Mutating a nanobody against a Longimicrobium nucleotidyltransferase family protein

The starting design was a 118-residue nanobody (VHH), modelled with all three CDR loops and part of its framework against the helices and adjoining loops of a nucleotidyltransferase family protein from Longimicrobium sp. All structures and binding outcomes here were computed by structure prediction, and none was measured experimentally.

Target sequence: MIVGIVLAAGLSRRMGEPKAFLRAGEGTFLDRVVHALGAACDRVIVVTGPDDQPAAHDIREAATRLGASVAINPDRGSPQLRSLQAGLAAVPPETRAVIACPVDIPDVTPDLALQLARVFSESGAPVVLPSRAGKHGHPVLFARSVFAELARTDLPEGARTVVHAHLGELREVPVDALPADVDTPADYRRWREAACPSG

Starting nanobody: QVQLVEYGGGSVQAGGYLRLSCVASGSFSSIFIMGWYRQAPGKERELVASILVNGFTYYADSVKGRFTISRDNAKNTVYLQMNSLKPEDTAVYYCAAKRFRGDPRYYWGQGTQVTVSS

Backbone model:
């Protein structure tokens, strides 16, 4: 069993509006990321903030309508690692790996997620991720063998600390371009212009 | 159990068109994704197009602008309109569906042959 984890608990302070609901063609960022992970995974969990966080309720409702499960990061404003940990706590016990992706990476595709899952199934690697020109990106597959490492409270670079601990064992999926995060209104304008140059 | 039946395969000349349909029967109360995969001889099965329950679509780069996926939830049917067909589109096309409630595995049709001649 491979479980998808969509990280959607961020406060979106720099964007000024919920990133999960930014438009991406006919759908939203949430639609894109859930679709991509859902193609490769047996289950998708969307991690949201607590009930008193803006948009958290609406994100949970949207995720449920898409057929995803919901987990809550109760620590409003916490680093993204805490949301990953909330997702990991919600996976079924038979889970062999997770594919984790922040909701603000709208260019993630079903094909990329399927490639990560295939490489994991063939190699049993502890980490599988896309790479280009010496850089690593999202989504990231983490095998069950590293779940305990990801659950630690002393990870100075968050999940990246675990990735770096496994550089000799990880498997890369080469890509033409790493899916970029969209964090600010300027990022969103650039992304929109590149994705839909004529309209 | 979920059963998928493909219709509409066949042979056409390059530049032609075909419309595939896939009718799903059985328990369908919560189908998350429906889609089309294809497998050419000696190649791995690849995703062609997929559609979420809410109508959101994905297309492989090789078919963007030529193929259109659509879904009729009332009939539990997914369609693939294939325009401007090329010889490299020659493959067995499989309908696929996935649920998240109860049984998360993919359900597959038997496949339908699409042949595009030069």
């Amino acid at each position: 069993m491979i479980v998808g984890i969509v990280l959607a608990a961020g406060l979106s302070r720099r964007m000024g509006e919920p990133k999960a609901f930014l438009r991406a063609g006919e759908g939203t960022f949430l639609d894109r990321v859930v679709h991509a992970l859902g193609a490769a995974c047996d289950r998708v969990i969307v991690v949201t903030g607590p009930d008193d966080q803006p948009a958290a309720h609406d994100i949970r409702e949207a995720a449920t309508r898409l057929g995803a499960s919901v987990a809550i990061n109760p620590d409003r404003g916490s680093p993204q690692l805490r949301s990953l940990q909330a997702g990991l706590a919600a996976v079924p016990p038979e889970t062999r790996a997770v594919i984790a992706c922040p909701v603000d990476i709208p260019d993630v595709t079903p094909d990329l997620a399927l490639q990560l899952a295939r490489v994991f199934s063939e190699s049993g690697a502890p980490v599988v991720l896309p790479s280009r020109a010496g850089k690593h990106g999202h989504p990231v597959l983490f095998a069950r063998s590293v779940f305990a490492e990801l659950a630690r409270t002393d990870l100075p670079e968050g999940a990246r600390t675990v990735v770096h601990a496994h550089l000799g064992e990880l498997r890369e999926v080469p890509v033409d371009a790493l899916p970029a995060d969209v964090d600010t209104p300027a990022d969103y304008r650039r992304w929109r212009e590149a994705a839909c140059p004529s309209g | 159990q979920v059963q998928l039946v493909e219709y509409g395969g066949g042979s056409v000349q390059a530049g032609g068109y075909l419309r595939l349909s896939c009718v799903a029967s059985g328990s369908f109360s919560s189908i998350f994704i429906m889609g089309w995969y294809r497998q050419a001889p000696g190649k791995e099965r690849e995703l062609v197009a997929s559609i979420l329950v809410n109508g959101f679509t994905y297309y492989a780069d090789s078919v963007k602008g030529r193929f259109t996926i659509s879904r009729d939830n009332a009939k539990n049917t997914v369609y693939l309109q294939m325009n401007s067909l090329k010889p490299e589109d020659t493959a067995v096309y499989y309908c696929a569906a996935k649920r998240f409630r109860g049984d998360p595995r993919y359900y597959w049709g038997q496949g339908t042959q699409v042949t595009v001649s030069s």

Numbering runs sequentially along each chain, with no antibody scheme. In CDR1, F32 and I33 lay against the target helix carrying V34, H35, G38 and A39. In CDR2, S50 and N54 hydrogen-bonded to target H35 and D31, L52 and F56 rested on the same helix, and Y58 covered target T109 and P110. In CDR3, K98 and Y106 bonded to target backbone at the helix end, while F100 lay among target G38, R43, V44 and G67. Framework L47 met target P110 and L114. Each round mutated the parent sequence, meaning the best nanobody so far, and was compared with it.

Round 1, S50->P/F100->W, ranked far worse. No reliable pose emerged. Proline cannot reproduce the serine side chain's hydrogen bond to target H35, and tryptophan may have crowded the site beside target G67, but either could have been responsible.

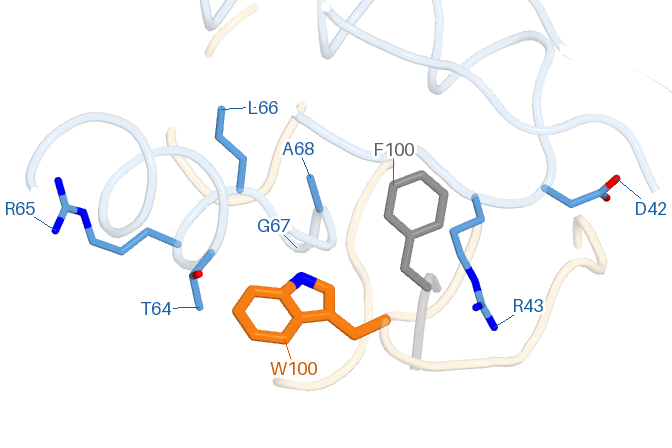
F100->W overlaid on the earlier pose near target R43 and T64 to A68, with the old side chain gray, the new one orange and target residues blue. In every panel, a dashed line is a polar contact in that particular model; some don't hold up in repeat predictions, and the text doesn't count them.

In round 2, F56->I/Y58->N also ranked far worse. The model could not place the nanobody with confidence. Both CDR2 rings were gone, one from target G27, D31, R32 and H35 and the other from target T109 and P110, plausibly leaving too little packing surface.

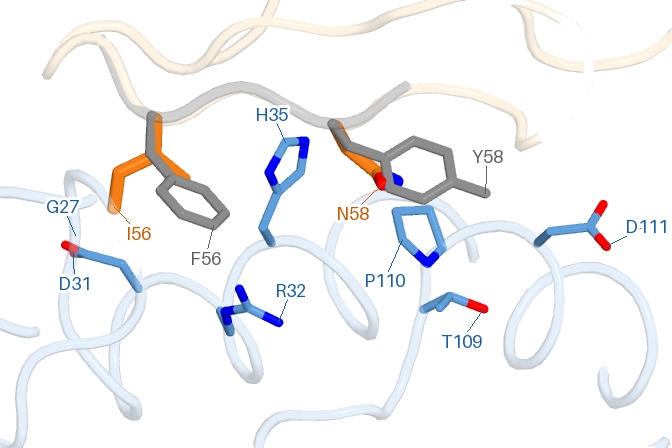
F56->I/Y58->N overlaid on the earlier pose, with target D31, R32, H35, T109 and P110.

Round 3 tried S30->G/F56->T, which ranked better and became the parent sequence. CDR1 position 30 had no steady contact before or after. T56 kept only target D31 from the ring's former partners, and nanobody L52 now reached that aspartate too. A small polar residue may suit this charged surface, though the glycine could also have helped.

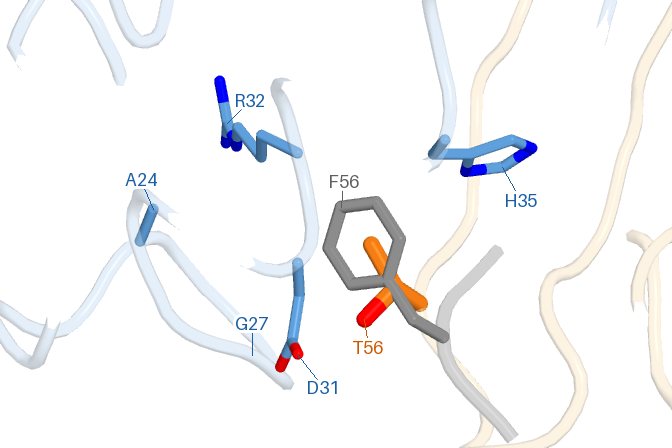
F56->T beside target G27, D31, R32 and H35.

V53->I/T57->P, both in CDR2, ranked better in round 4 and were carried forward. I53, like the valine, only grazed target L66. Whereas T57 had brushed target H35, P57 rested against target E26. Proline restricts the backbone and may have steadied the loop there.

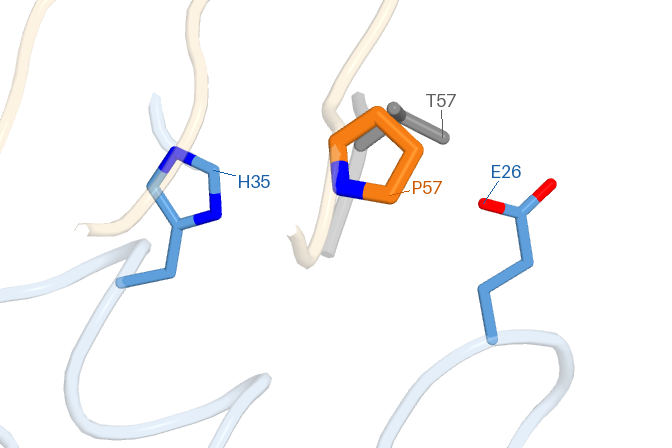
T57->P with target E26 and H35.

Round 5, T56->S/P57->T, ranked worse. T56 had both packed against and hydrogen-bonded to target D31, which serine scarcely reached, and T57 gave up target E26. Losing a methyl group and the proline ring together probably loosened CDR2.

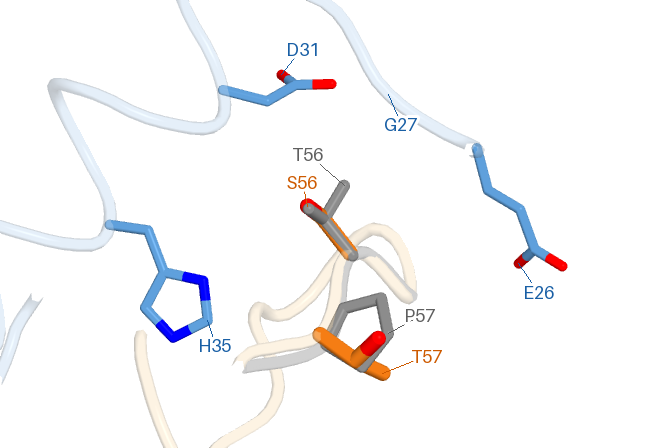
T56->S/P57->T near target E26, G27, D31 and H35.

The single mutation T56->E ranked about the same in round 6 and was not kept. Glutamate exchanged the target D31 contact for a salt bridge to target R32 and hydrogen bonds with target H35 and the backbone of G27. Nanobody P57 left target E26, so gains and losses may have cancelled.

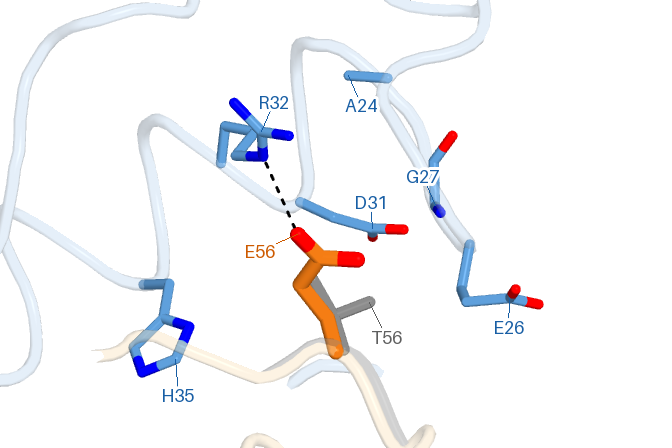
T56->E among target E26, G27, D31, R32 and H35.

Round 7 combined N54->Y/G55->I/Y58->K/F100->A and ranked far worse. With no trustworthy pose, only the old contacts offered clues. The mutations removed the side chain bonded to target D31, a flexible CDR2 glycine, and the rings lying on target P110 and V44.

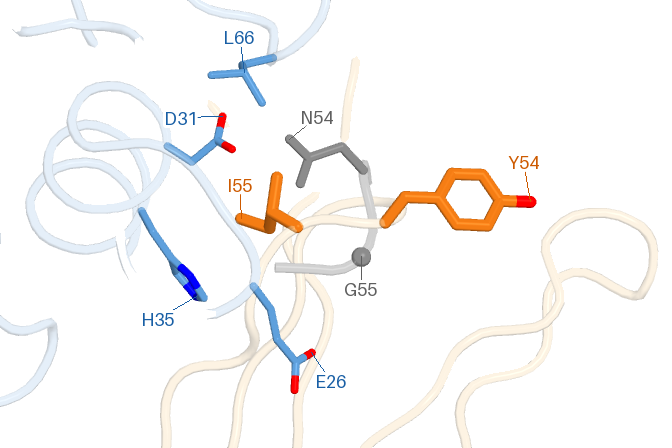
N54->Y/G55->I overlaid on the earlier pose near target E26, D31, H35 and L66.

P57->R/P104->A ranked worse in round 8. R57 formed a salt bridge with target E26, and A104 in CDR3 still touched target D42. The charge pair apparently did not repay the loss of two backbone-stiffening prolines.

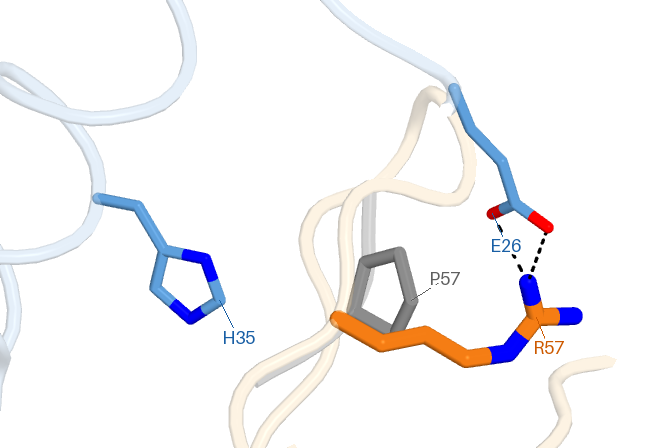
P57->R with target E26 and H35.

In round 9, F100->K alone ranked better, giving a new parent sequence. Lysine left target G38 and V44, stayed on G67 and hydrogen-bonded to the backbone of R65. Nanobody F32 picked up target V44, I53 settled on target L66, and framework E44 regained a salt bridge to target R118. A flexible chain able to reach backbone carbonyls seemed to suit this site better than a rigid ring.

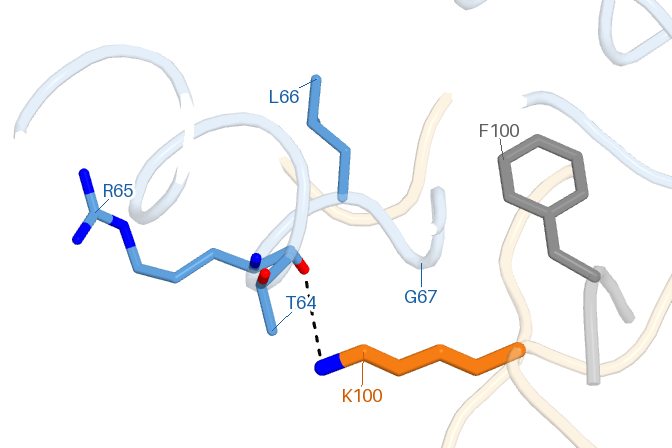
F100->K beside target T64, R65, L66 and G67, with the old binder overlaid on the new pose.

Round 10, P57->T/K100->L, ranked worse. T57 again lost target E26. Leucine traded the bond to target R65 for packing on G38 and V44 alongside G67, and nanobody R101 reached the backbone of target A68. The two mutations' effects could not be separated.

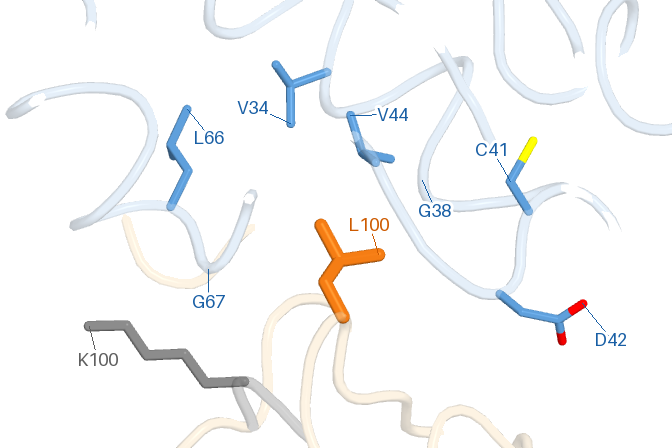
K100->L near target G38, V44 and G67, with the old binder overlaid on the new pose.

I53->L/Y58->F/K100->D/Y106->W ranked far worse in round 11. The pose shifted: F58 moved from target T109, P110 and D111 to D31, R32 and H35, and the framework lost contacts with target P110, L114 and R118. L53 and W106 kept their predecessors' partners. D100 made only glancing contact, and its charge may have been unwelcome near target D42.

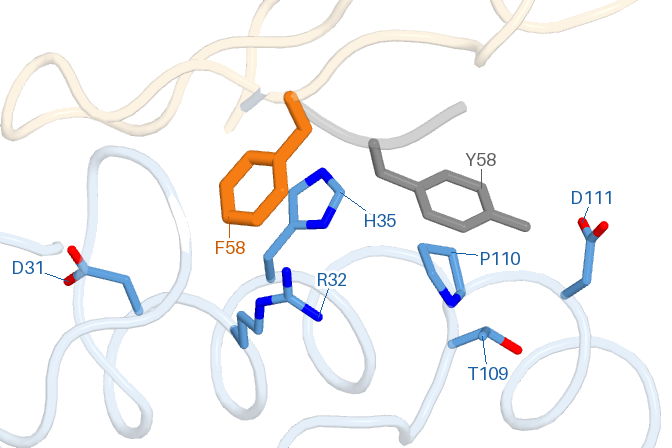
Y58->F with target D31, R32, H35, T109, P110 and D111.

Round 12 brought F28->I/I53->G/K100->L/R101->Q, which ranked better, and all four entered the parent sequence. Position 28 in CDR1 stayed without steady contact, and G53 let go of target L66. L100 covered target G38, V44 and G67, while Q101 bonded to the G67 backbone, where arginine had held nothing steadily. That pairing may have helped, though no mutation was isolated. Since leucine appeared here with P57 intact, the proline's loss became the likelier explanation for round 10.

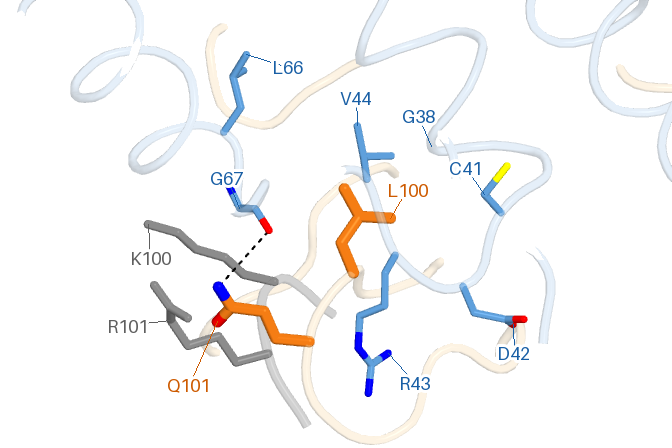
K100->L/R101->Q near target G38, R43, V44 and G67, with the old binder overlaid on the new pose.

T56->I left the ranking essentially unchanged in round 13 and was not adopted. Isoleucine added target G27 to the D31 contact, but nanobody L52 and N54 lost their hold on D31. Position 56 appeared tolerant, which cast more suspicion on Y58->N in round 2.

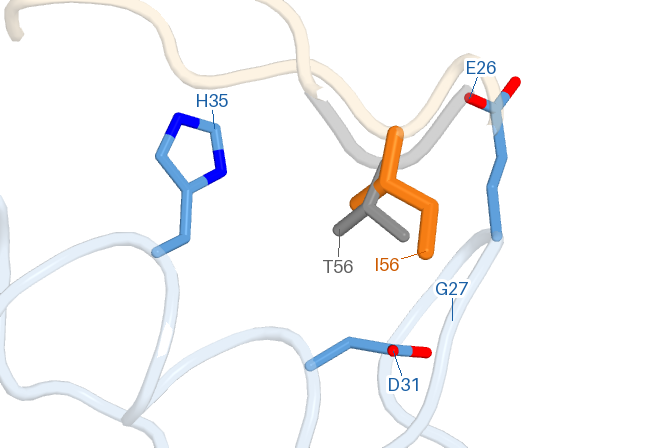
T56->I beside target E26, G27, D31 and H35.

Round 14, L52->Y/N54->Y, ranked far worse. Y52 kept leucine's partners and added target L66 and hydrogen bonds to the backbone of D31 and R32. However, Y54 lost the bond to target D31, and nanobody T56 and P57 came off D31 and E26. Two large rings probably displaced the rest of CDR2.

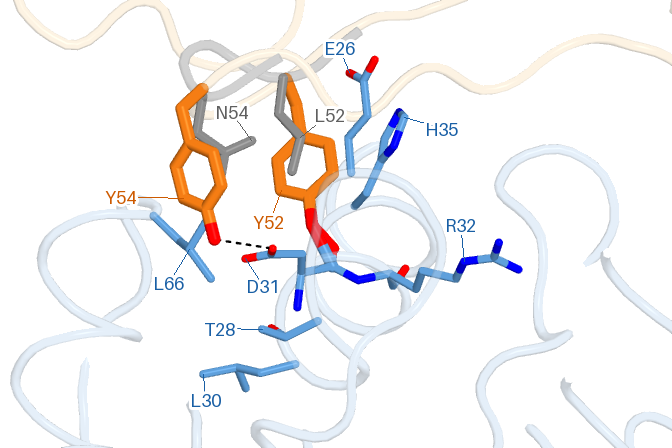
L52->Y/N54->Y with target E26, D31, R32, H35 and L66.

P57->A/Y58->Q ranked far worse in round 15. Alanine lost target E26, while glutamine kept P110 and touched H35 but left T109. Nanobody T56 and Q101 also lost their contacts. A slim amide was probably a poor substitute for a flat ring against the target's proline.

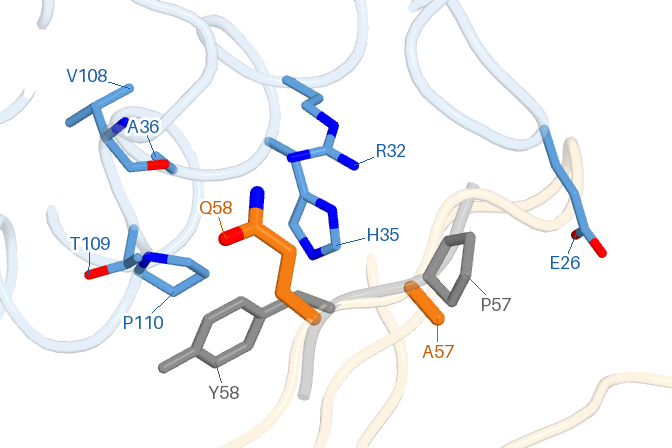
P57->A/Y58->Q near target E26, H35, T109 and P110.

In round 16, I33->G/S50->Q/P57->L/Y106->A ranked far worse. No dependable pose was found. Two of the replaced residues had held target H35, one had rested on E26 and one had bonded to the A39 backbone, so there were several plausible causes.

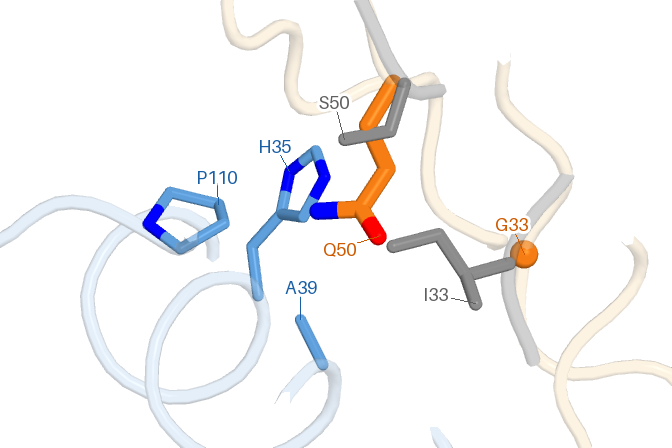
I33->G/S50->Q overlaid on the earlier pose near target H35, A39 and P110.

Round 17, P57->T/D103->N, ranked far worse as well. T57 lost target E26, and CDR3 position 103 had no steady contact in either form. Nanobody G102 lost its backbone bond to target R43, hinting at a change in loop shape, while framework E44 paired with target R118 but came near the like-charged E122. These contacts did not fully explain so large a drop.

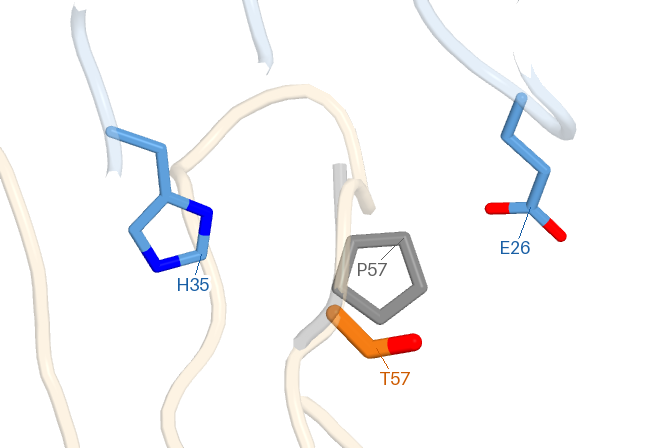
P57->T with target E26 and H35.

K98->L/G102->E, both in CDR3, ranked far worse in round 18. The complex could not be modelled confidently. Leucine cannot replace lysine's hydrogen bond to the backbone of target C41. Glutamate may have strained the loop where glycine had bonded to target R43, and it added negative charge near target D42.

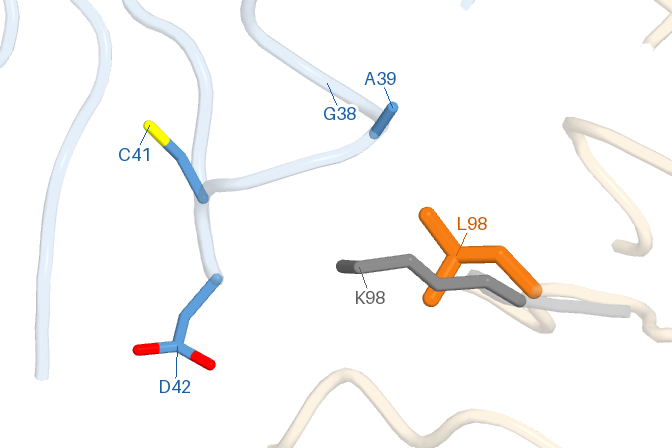
K98->L overlaid on the earlier pose near target G38, A39, C41 and D42.

The best design overall came from round 12. It ranked far better than the start, had a confidently predicted interface, and carried F28->I/S30->G/V53->G/F56->T/T57->P/F100->L/R101->Q.

Final nanobody: QVQLVEYGGGSVQAGGYLRLSCVASGSISGIFIMGWYRQAPGKERELVASILGNGTPYYADSVKGRFTISRDNAKNTVYLQMNSLKPEDTAVYYCAAKRLQGDPRYYWGQGTQVTVSS

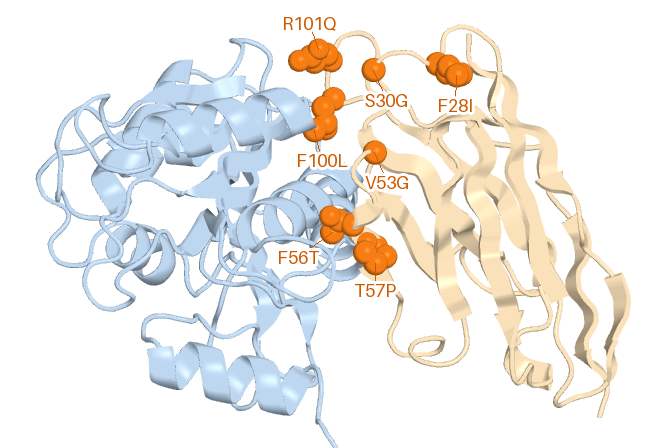
The final complex, with the target pale blue, the nanobody pale orange and side chains that differ from the start as orange spheres.

The predictions favored a nanobody that held the target's D31 to A39 helix with hydrophobic F32, I33 and L52 and small hydrogen-bonding S50 and N54. On one flank, they favored proline at 57 against target E26 and tyrosine at 58 on T109 and P110, with framework Y37 and L47 on target L114. On the other, they favored hydrogen bonds to target backbone from K98, Q101, G102 and Y106, and a non-aromatic chain at 100, either lysine or leucine accompanied by Q101. Position 56 accepted threonine, glutamate or isoleucine about equally.

The changes to avoid, as predicted, were replacing P57 or Y58, crowding 52 and 54 with rings, removing the S50 or K98 side-chain bonds, and placing acidic residues at 100 or 102. These were always tried alongside other mutations, so each remains an inference. New salt bridges from CDR2 brought no predicted gain in the designs that formed them.